Nanobody substitutions against the RelE toxin of Oceanicoccus sagamiensis

Target, the addiction module toxin RelE: MKKFAFVNDAAEREYKGLPVDIQDEFGKDLRRIQYGQNPELVIRHLNSLGAGVVELKINGSPAFRCVYVVKYLDTVVVLHSFTKTTNGVDRQAMKVAEQRLKELKAAL

Starting nanobody (VHH, 116 residues): QVQLVESGGGLVQPGGRLRLSCAASGFTFSPRQMQWYRQSPGTERELVAAISRGGKNTDYGDSVKGRFTISRDNAKTTVYLEMNSLKPEDTATYYCSAVMNMEIYWGRGTQVTVSS

Predicted complex (target, then binder):
């Protein structure tokens, strides 16, 4: 079973700021991923940000996203969680996730 | 060998409909997310639709929401794209895609042309 972590305190605060049912839904899939199982939510690989970076999606009005990485330290690391406020790619959220991945890699 | 074979493309008038199929083989189909992407000349591939392994969760590109429906039949190892109210802007090569661990596999594509 893989370990679980938030990359930093900000990532943890973002996740815990989501509606409780959304936290539970992402948490079920993050736990499945820890056990090497496939998620039930739709995902998108974010290879442009880095190898092993994946986005979990909950659609609706509003929609929610959870970006994590699985490549390092046998750990599922949550990089950024957010409410989707626009259609299409949220460029600011991708910049946040990318920066936190860089911080994670520097701390290895 | 992983194989993804798209069919059902063709020429259709604006307002028309098509149903794409993607026959999958060479991997365990039922636990995998399946997707449709499309690409027009001079553009990058864009997500059209994605469906979770159980079929319960879906995602759609903004330009196709409400007009396209993705579905799957795990017994037939096949994913479908029902395309309604087609527009000239939907003209593209449509690719079936399978999400496997850290990799994405692609079909050869099927051409859809919507011409007035």
């Amino acid at each position: 079973m893989k370990k679980f972590a938030f990359v930093n305190d900000a990532a943890e605060r973002e996740y815990k700021g989501l509606p409780v049912d959304i936290q539970d839904e992402f948490g079920k899939d993050l736990r499945r991923i820890q056990y090497g199982q496939n998620p039930e939510l739709v995902i998108r690989h974010l290879n442009s940000l880095g190898a092993g970076v994946v986005e979990l999606k909950i659609n609706g009005s509003p929609a929610f996203r959870c970006v994590y990485v699985v490549k390092y330290l046998d750990t599922v690391v949550v990089l950024h969680s957010f409410t989707k406020t626009t259609n299409g790619v949220d460029r600011q959220a991708m910049k946040v996730a990318e920066q936190r991945l860089k911080e994670l890699k520097a701390a290895l | 060998q992983v194989q993804l074979v798209e069919s059902g493309g063709g020429l259709v008038q604006p307002g028309g409909r098509l149903r794409l199929s993607c026959a999958a083989s060479g991997f365990t189909f039922s636990p995998r997310q399946m997707q449709w992407y499309r690409q027009s000349p001079g553009t990058e591939r864009e997500l059209v639709a994605a469906i979770s392994r159980g079929g319960k969760n879906t995602d759609y590109g903004d330009s196709v929401k409400g007009r396209f429906t993705i579905s799957r039949d795990n017994a037939k190892t096949t994913v479908y794209l029902e395309m309604n109210s087609l527009k000239p802007e939907d003209t593209a090569t449509y690719y079936c895609s399978a999400v496997m661990n850290m990799e994405i596999y692609w079909g050869r594509g099927t051409q859809v042309t919507v011409s007035s």

The site centred on a target loop running through Asn38, Glu40, Leu41 and Val42, and on the following strand, which carries Ile43 and His45. The binder's CDR1 met target Asn38, Val42 and Ile43, CDR2 reached from that loop to target Lys57 and Asn59, and CDR3 lay against target Ile43, His45 and Gly52. Numbering is sequential along each chain and follows no antibody scheme.

All structures and changes in binding were computed predictions, not measurements. Each variant was made from the best design so far, and its substitutions were carried forward only where stated.

1. R53S shortened binder Arg53 in CDR2, which formed a salt bridge with target Glu40, rested against Asn38 and sat near the target's like-charged Arg32. Introduced into the binder, it compromised predicted affinity. No reliable bound structure emerged. The salt bridge and packing probably outweighed any repulsion between the arginines.

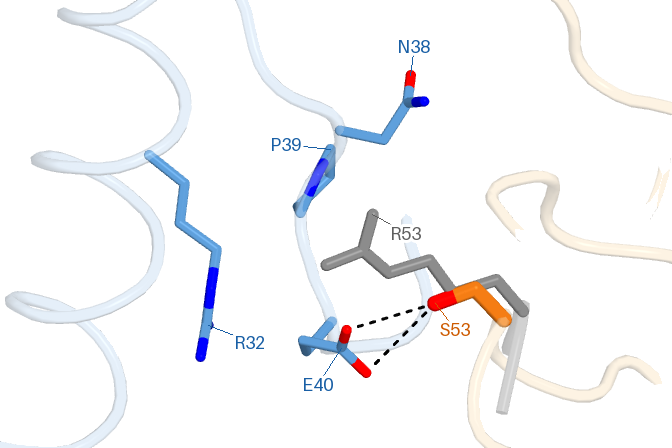
R53S near target Arg32, Asn38 and Glu40, with the old side chain gray, the new one orange and target residues blue. In every panel, a dashed line is a polar contact in that particular model; the description keeps to bonds found in a majority of the models.

2. P31S replaced binder Pro31 in CDR1, whose backbone hydrogen-bonded to target Asn38. The call was that predicted binding went up, and the substitution was carried forward. Ser31 made the same bond, so the contacts did not explain the gain; removing the proline ring may have let the loop settle more easily.

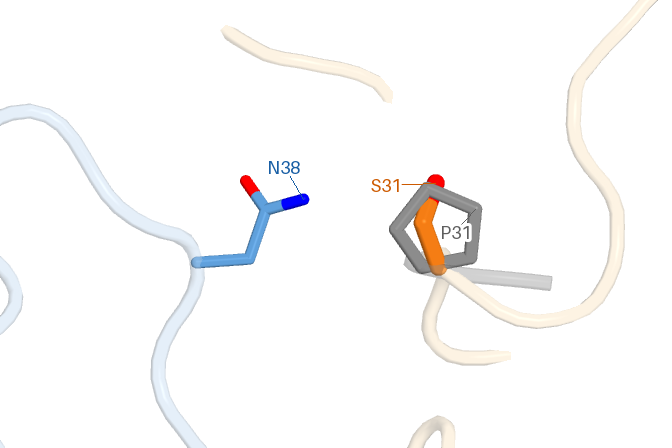
P31S beside target Asn38.

3. A50L and T58D changed CDR2, where Ala50 grazed target Val42 and the Thr58 backbone hydrogen-bonded to target Asn59. With both in place, the binder was predicted to bind far worse. It could not be placed with confidence. Leucine may have crowded the target loop, although the added charge could also have contributed.

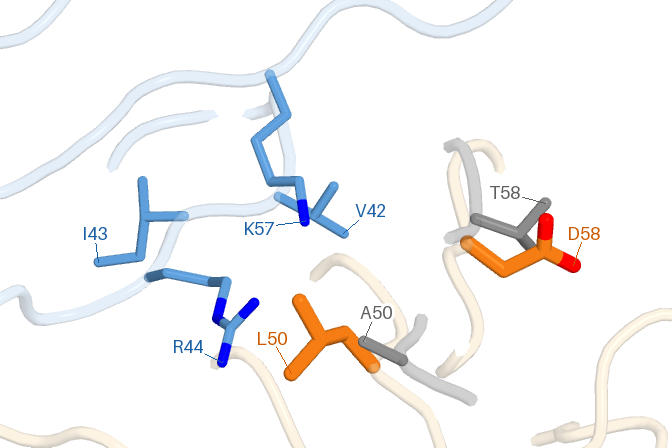
T58D and A50L with target Val42, Ile43, Arg44 and Lys57.

4. R32Y, G54A and D59G came together. Binder Arg32 hydrogen-bonded to target Asn38, Gly54 brushed target Glu40, and Asp59 formed a salt bridge with target Lys57 and a hydrogen bond with target Asn59. Swapping them in left a far weaker predicted binder, with an uncertain pose. Loss of the Asp59 carboxylate was a plausible cause, though it was not isolated.

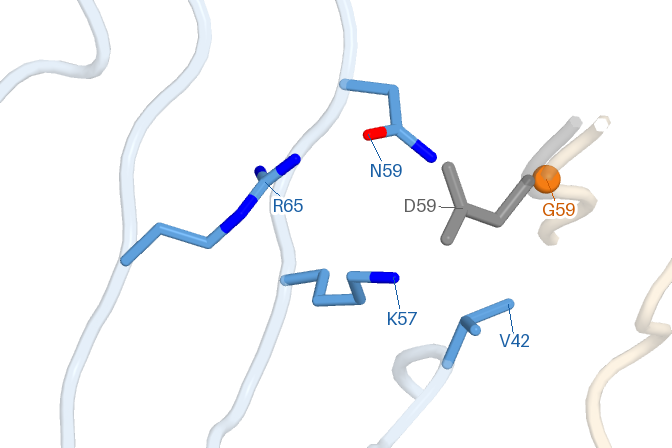
D59G with target Val42, Lys57, Asn59 and Arg65.

5. S52N, R53I and D59E altered CDR2. Ser52 hydrogen-bonded to the target's Glu40 backbone, Arg53 engaged target Asn38 and Glu40, and Asp59 held target Lys57 and Asn59. Relative to the best design so far, the set greatly weakened the modelled association. No dependable complex resulted. Isoleucine could not replace the arginine's salt bridge, and the longer side chains at 52 and 59 may have fitted poorly.

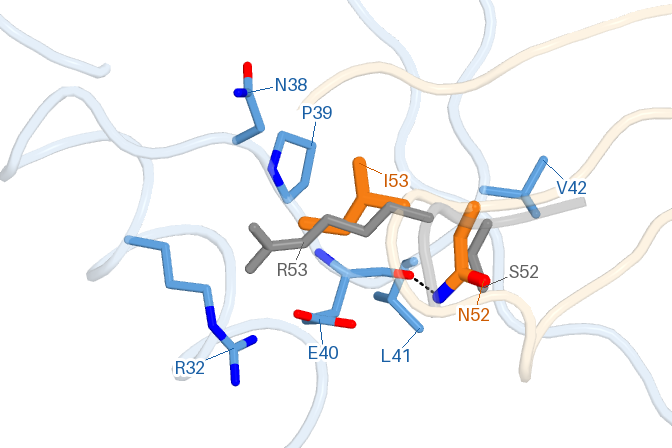
R53I and S52N with target Arg32 and the loop from Asn38 to Val42.

6. A50P, S52R and N57H also fell in CDR2. Ala50 lightly touched target Val42, Ser52 and Asn57 hydrogen-bonded to the target's Glu40 backbone, and Asn57 leaned on target Leu41. Predicted affinity afterwards stood far below that of the best design so far. The binding mode was unresolved. Proline may have distorted the binder's backbone, or the larger side chains may have displaced the target loop.

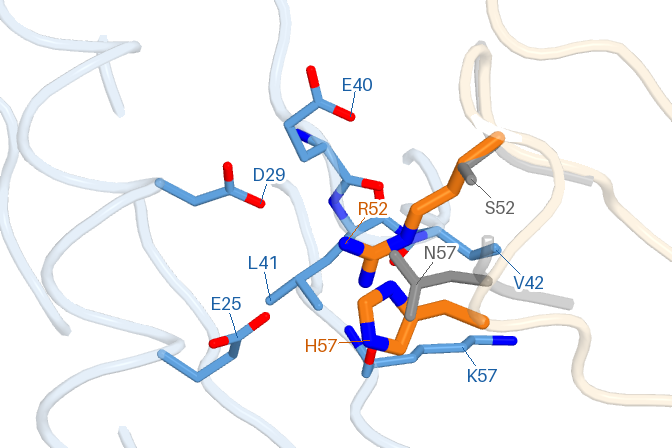
S52R and N57H, laid onto the earlier design's pose, with target Glu40, Leu41 and Val42.

7. R53A, N57Y and V99L replaced binder Arg53, which engaged target Asn38 and Glu40; Asn57, which met the target's Glu40 backbone and Leu41; and Val99, which lay against target Ile43. Together they severely compromised predicted affinity. Ala53 made no lasting contact. Tyr57 packed against target Glu40 and Leu41 but traded the backbone bond for one to target Glu25. Leu99 touched target Ile43 and His45, while binder Ile104 lost its packing on His45. The new contacts apparently could not repay those lost.

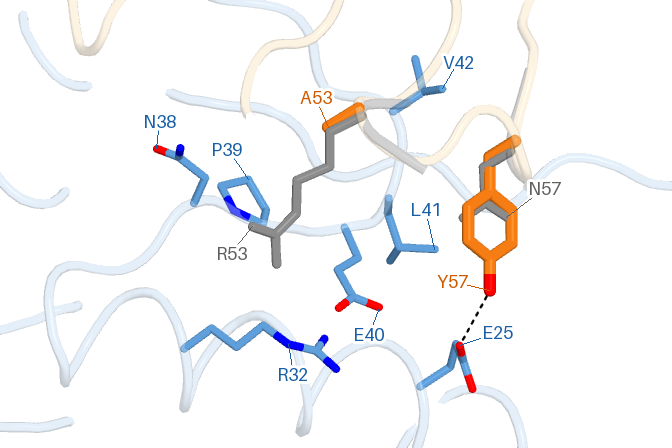
N57Y and R53A with target Glu25, Asn38, Glu40 and Leu41.

8. I104L exchanged binder Ile104, which rested on target His45 from CDR3, for its isomer. Predicted binding came out about flat. Leu104 only skimmed the histidine, suggesting that close aliphatic packing here mattered little.

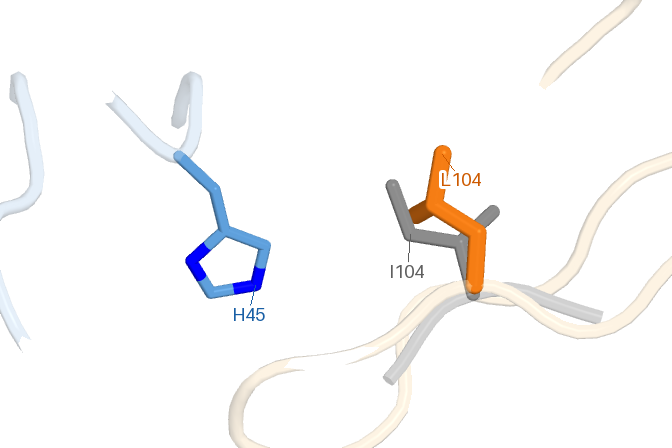
I104L beside target His45.

9. A50E, D59Y and N101P replaced binder Ala50, next to target Val42; Asp59, the partner of target Lys57 and Asn59; and Asn101, whose backbone hydrogen-bonded to target His45. With these in place, the binder was expected to bind far worse. Its position was uncertain. Losing the salt bridge, putting a charge beside a valine and constraining CDR3 with proline were all possible causes.

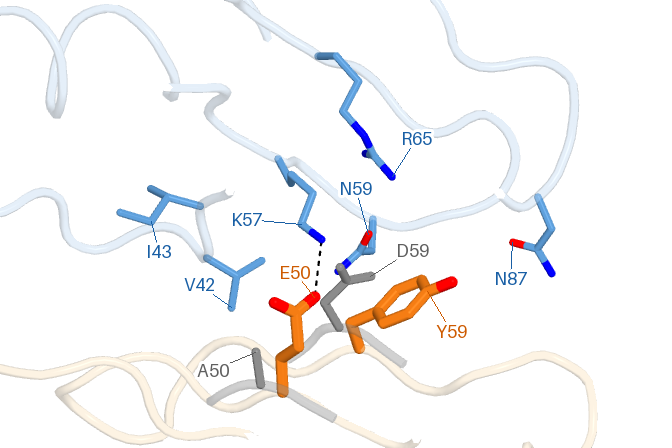
D59Y and A50E with target Val42, Ile43, Lys57 and Asn59.

10. S52M replaced binder Ser52, which hydrogen-bonded to the backbone of target Glu40. Swapping in methionine left a much weaker binder in the prediction, with no trustworthy pose. Because the substitution came alone, it suggested that this position needed a small polar side chain to sit close to the target's main chain.

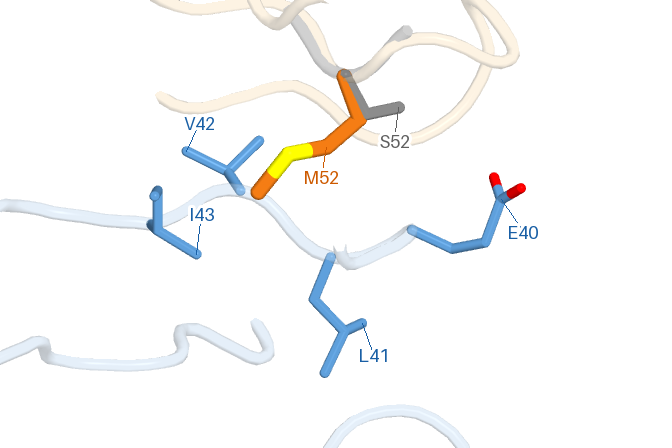
S52M, laid onto the earlier design's pose, with target Glu40 through Ile43.

11. N57F and D59S changed binder Asn57, which met the target's Glu40 backbone and Leu41, and Asp59, which bonded to target Lys57 and Asn59. Compared with the best design so far, the pair sharply weakened the predicted association. No convincing complex formed. Phenylalanine lacks a hydrogen-bonding group and serine lacks a charge, so either or both probably loosened CDR2.

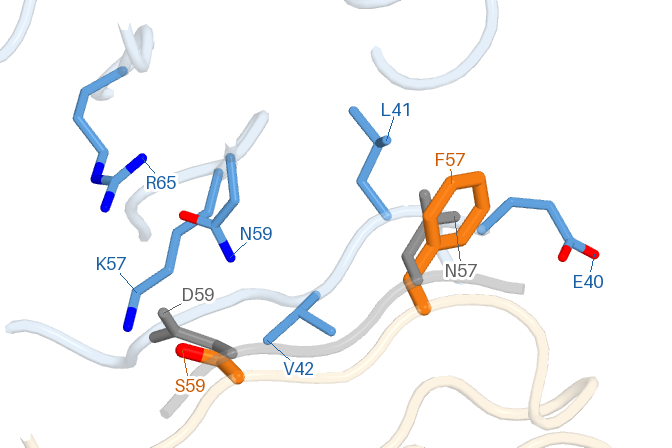
N57F and D59S with target Glu40, Leu41, Lys57 and Asn59.

12. G54M, M102Y and I104E replaced binder Gly54 and Met102, in glancing contact with target Glu40 and Gly52 respectively, and Ile104, which lay on target His45. Computed affinity stood above that of the best design so far, and all three were carried forward. Tyr102 packed against Gly52, Glu104 stayed on His45, and Met54 only brushed Glu40. Binder Arg53 lost its contacts with target Asn38 but also its closeness to target Arg32. Better packing or reduced repulsion may have helped, but no substitution could be credited alone.

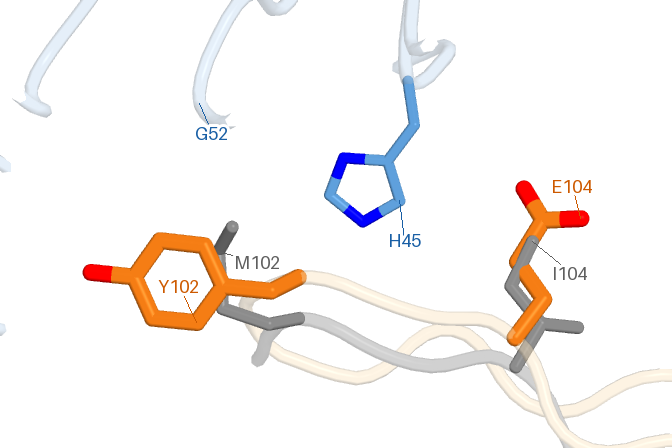
M102Y and I104E with target His45 and Gly52.

13. R32Y, Q33I and S52N spanned CDR1 and CDR2. Binder Arg32 now only grazed target Asn38, Gln33 packed against target Val42 and hydrogen-bonded to the Ile43 backbone, and Ser52 lightly touched target Glu40 and Val42. Once introduced, they badly compromised modelled affinity. The pose was unreliable. Isoleucine could not reproduce the glutamine's hydrogen bond, and asparagine may have been too large at 52.

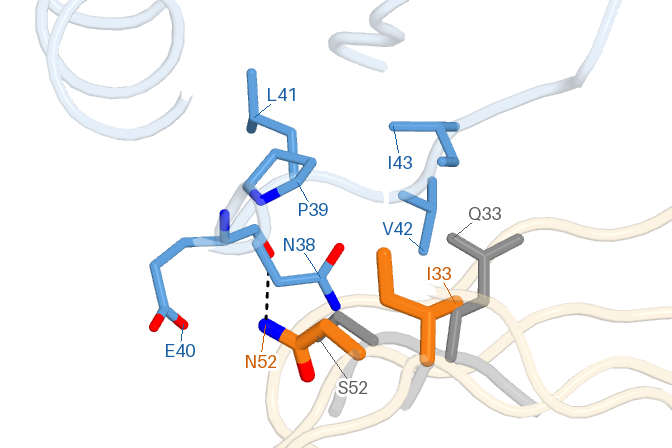
Q33I and S52N with target Asn38 through Ile43.

14. S31Y put an aromatic ring in place of binder Ser31, whose backbone hydrogen-bonded to target Asn38. The computed call was roughly unchanged binding. Tyr31 kept the bond, consistent with a position that worked through its main chain and tolerated side chains of quite different sizes.

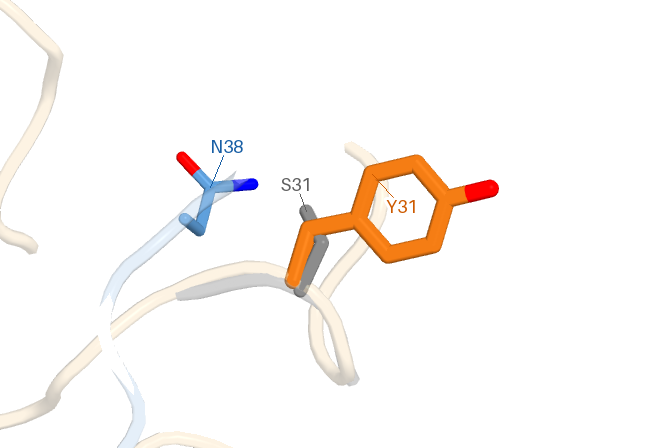
S31Y beside target Asn38.

15. T58Q, N101L and Y102E replaced binder Thr58, backbone-bonded to target Asn59; Asn101, now in faint contact with target Asn38 and His45; and Tyr102, set against target Gly52. With these in place, the binder was predicted to bind about as well as before. Gln58 preserved the backbone bond, while Leu101 and Glu102 just reached His45. The tyrosine's packing therefore seemed dispensable, unless the substitutions offset one another.

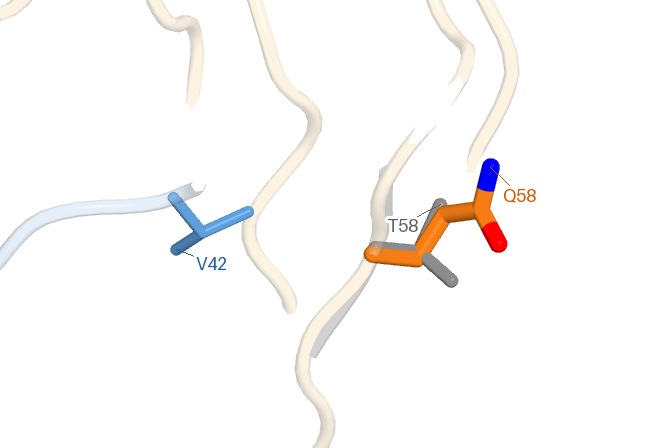
T58Q with target Val42.

16. D59R reversed the charge of binder Asp59, which formed a salt bridge with target Lys57 and a hydrogen bond with target Asn59. The swap left a far weaker predicted binder that could not be reliably positioned. A long, positive side chain facing the lysine probably turned attraction into repulsion and crowding.

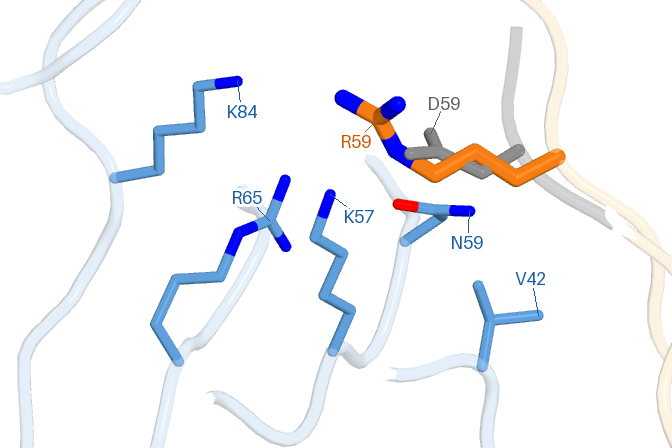
D59R with target Lys57, Asn59, Arg65 and Lys84.

17. Q33L, N57W and T58W replaced binder Gln33, which met target Val42 and the Ile43 backbone; Asn57, hydrogen-bonded to the target's Glu40 backbone; and Thr58, backbone-bonded to target Asn59. Relative to the best design so far, they greatly weakened the computed association. No clear binding mode remained. Losing the amides that recognised the target's main chain was a likely cause, perhaps compounded by tryptophan's bulk.

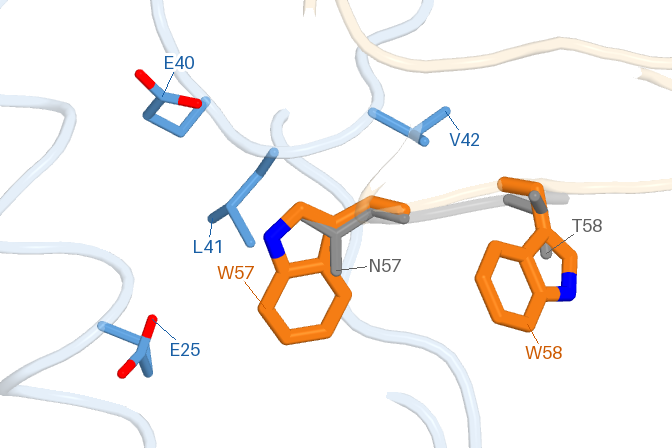
N57W and T58W with target Glu25, Glu40, Leu41 and Val42.

18. R32F and M100T changed binder Arg32, in marginal contact with target Asn38, and Met100, whose backbone hydrogen-bonded to target His45. Predicted affinity stood above that of the best design so far, and both were carried forward. Phe32 made no persistent target contact, while Thr100 kept the backbone bond and packed against Asn38. Binder Asn101 gained packing on target Ile33 and Tyr68 and a hydrogen bond to Tyr68, and binder Tyr102 left target Gly52. The pair may have reseated CDR3 more favorably.

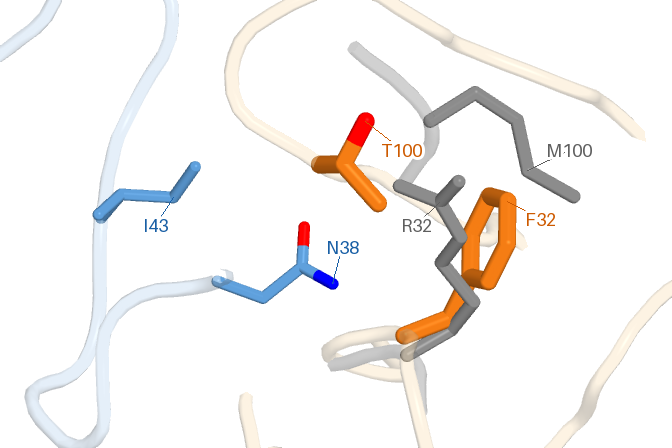
M100T and R32F with target Asn38 and Ile43.

19. R53A, K56R and N57Y replaced binder Arg53, salt-bridged to target Glu40; Lys56, which had no stable target contact; and Asn57, which met the target's Glu40 backbone and Leu41. Introduced together, they compromised predicted affinity. Ala53 lost contact and Arg56 took over the salt bridge. Tyr57 packed against Glu40 and Leu41, again bonding to target Glu25 instead of the backbone. Binder Val99 and Asn101 lost their packing on target His45 and Tyr68, respectively. Relocating the salt bridge apparently did not make up for these changes.

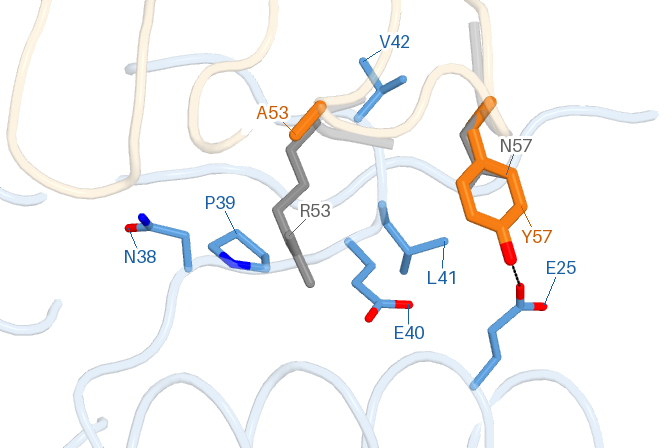
N57Y and R53A with target Glu25 and the loop from Asn38 to Val42.

The best design overall was variant 18, which carried P31S, R32F, G54M, M100T, M102Y and I104E. It was predicted to bind far better than the starting nanobody, and its interface was modelled with confidence.

Final sequence: QVQLVESGGGLVQPGGRLRLSCAASGFTFSSFQMQWYRQSPGTERELVAAISRMGKNTDYGDSVKGRFTISRDNAKTTVYLEMNSLKPEDTATYYCSAVTNYEEYWGRGTQVTVSS

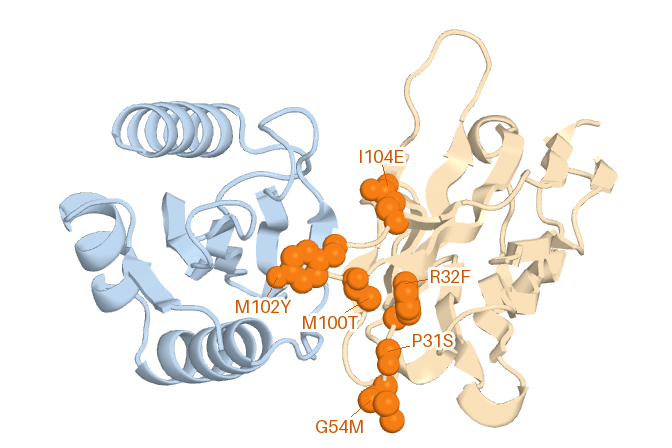
The whole final complex, with the target pale blue, the binder pale orange and side chains that differ from the start as orange spheres.

Against this target, the predictions favored compact polar side chains that recognised the backbone from Glu40 to Ile43. Binder Ser52 and Asn57 hydrogen-bonded to the main chain of target Glu40, and binder Gln33 to that of target Ile43. They also favored complementary charges, with binder Arg53 facing target Glu40 and binder Asp59 facing target Lys57. Single substitutions supported keeping Ser52, Arg53 and Asp59, whereas the case for Gln33, Asn57 and a small residue at binder position 50 rested on combined changes.

In CDR3, the favored arrangement placed Val99 on target Ile43 and His45, Thr100 on target Asn38 and His45, Asn101 on target Ile33 and Tyr68, and Tyr102 on target Val70, with Glu104 hydrogen-bonding to target His45 and Asn47. Binder framework residue Asp62 also met target Asn87 and Gly88. Binder positions 31 and 58, which bonded through their backbones, tolerated some variation, as did 101, 102 and 104, although serine was preferred to proline at 31. The predictions argued against bulk at binder positions 50, 52 and 57, hydrophobic replacements for Gln33, and removing or reversing the charges at 53 and 59.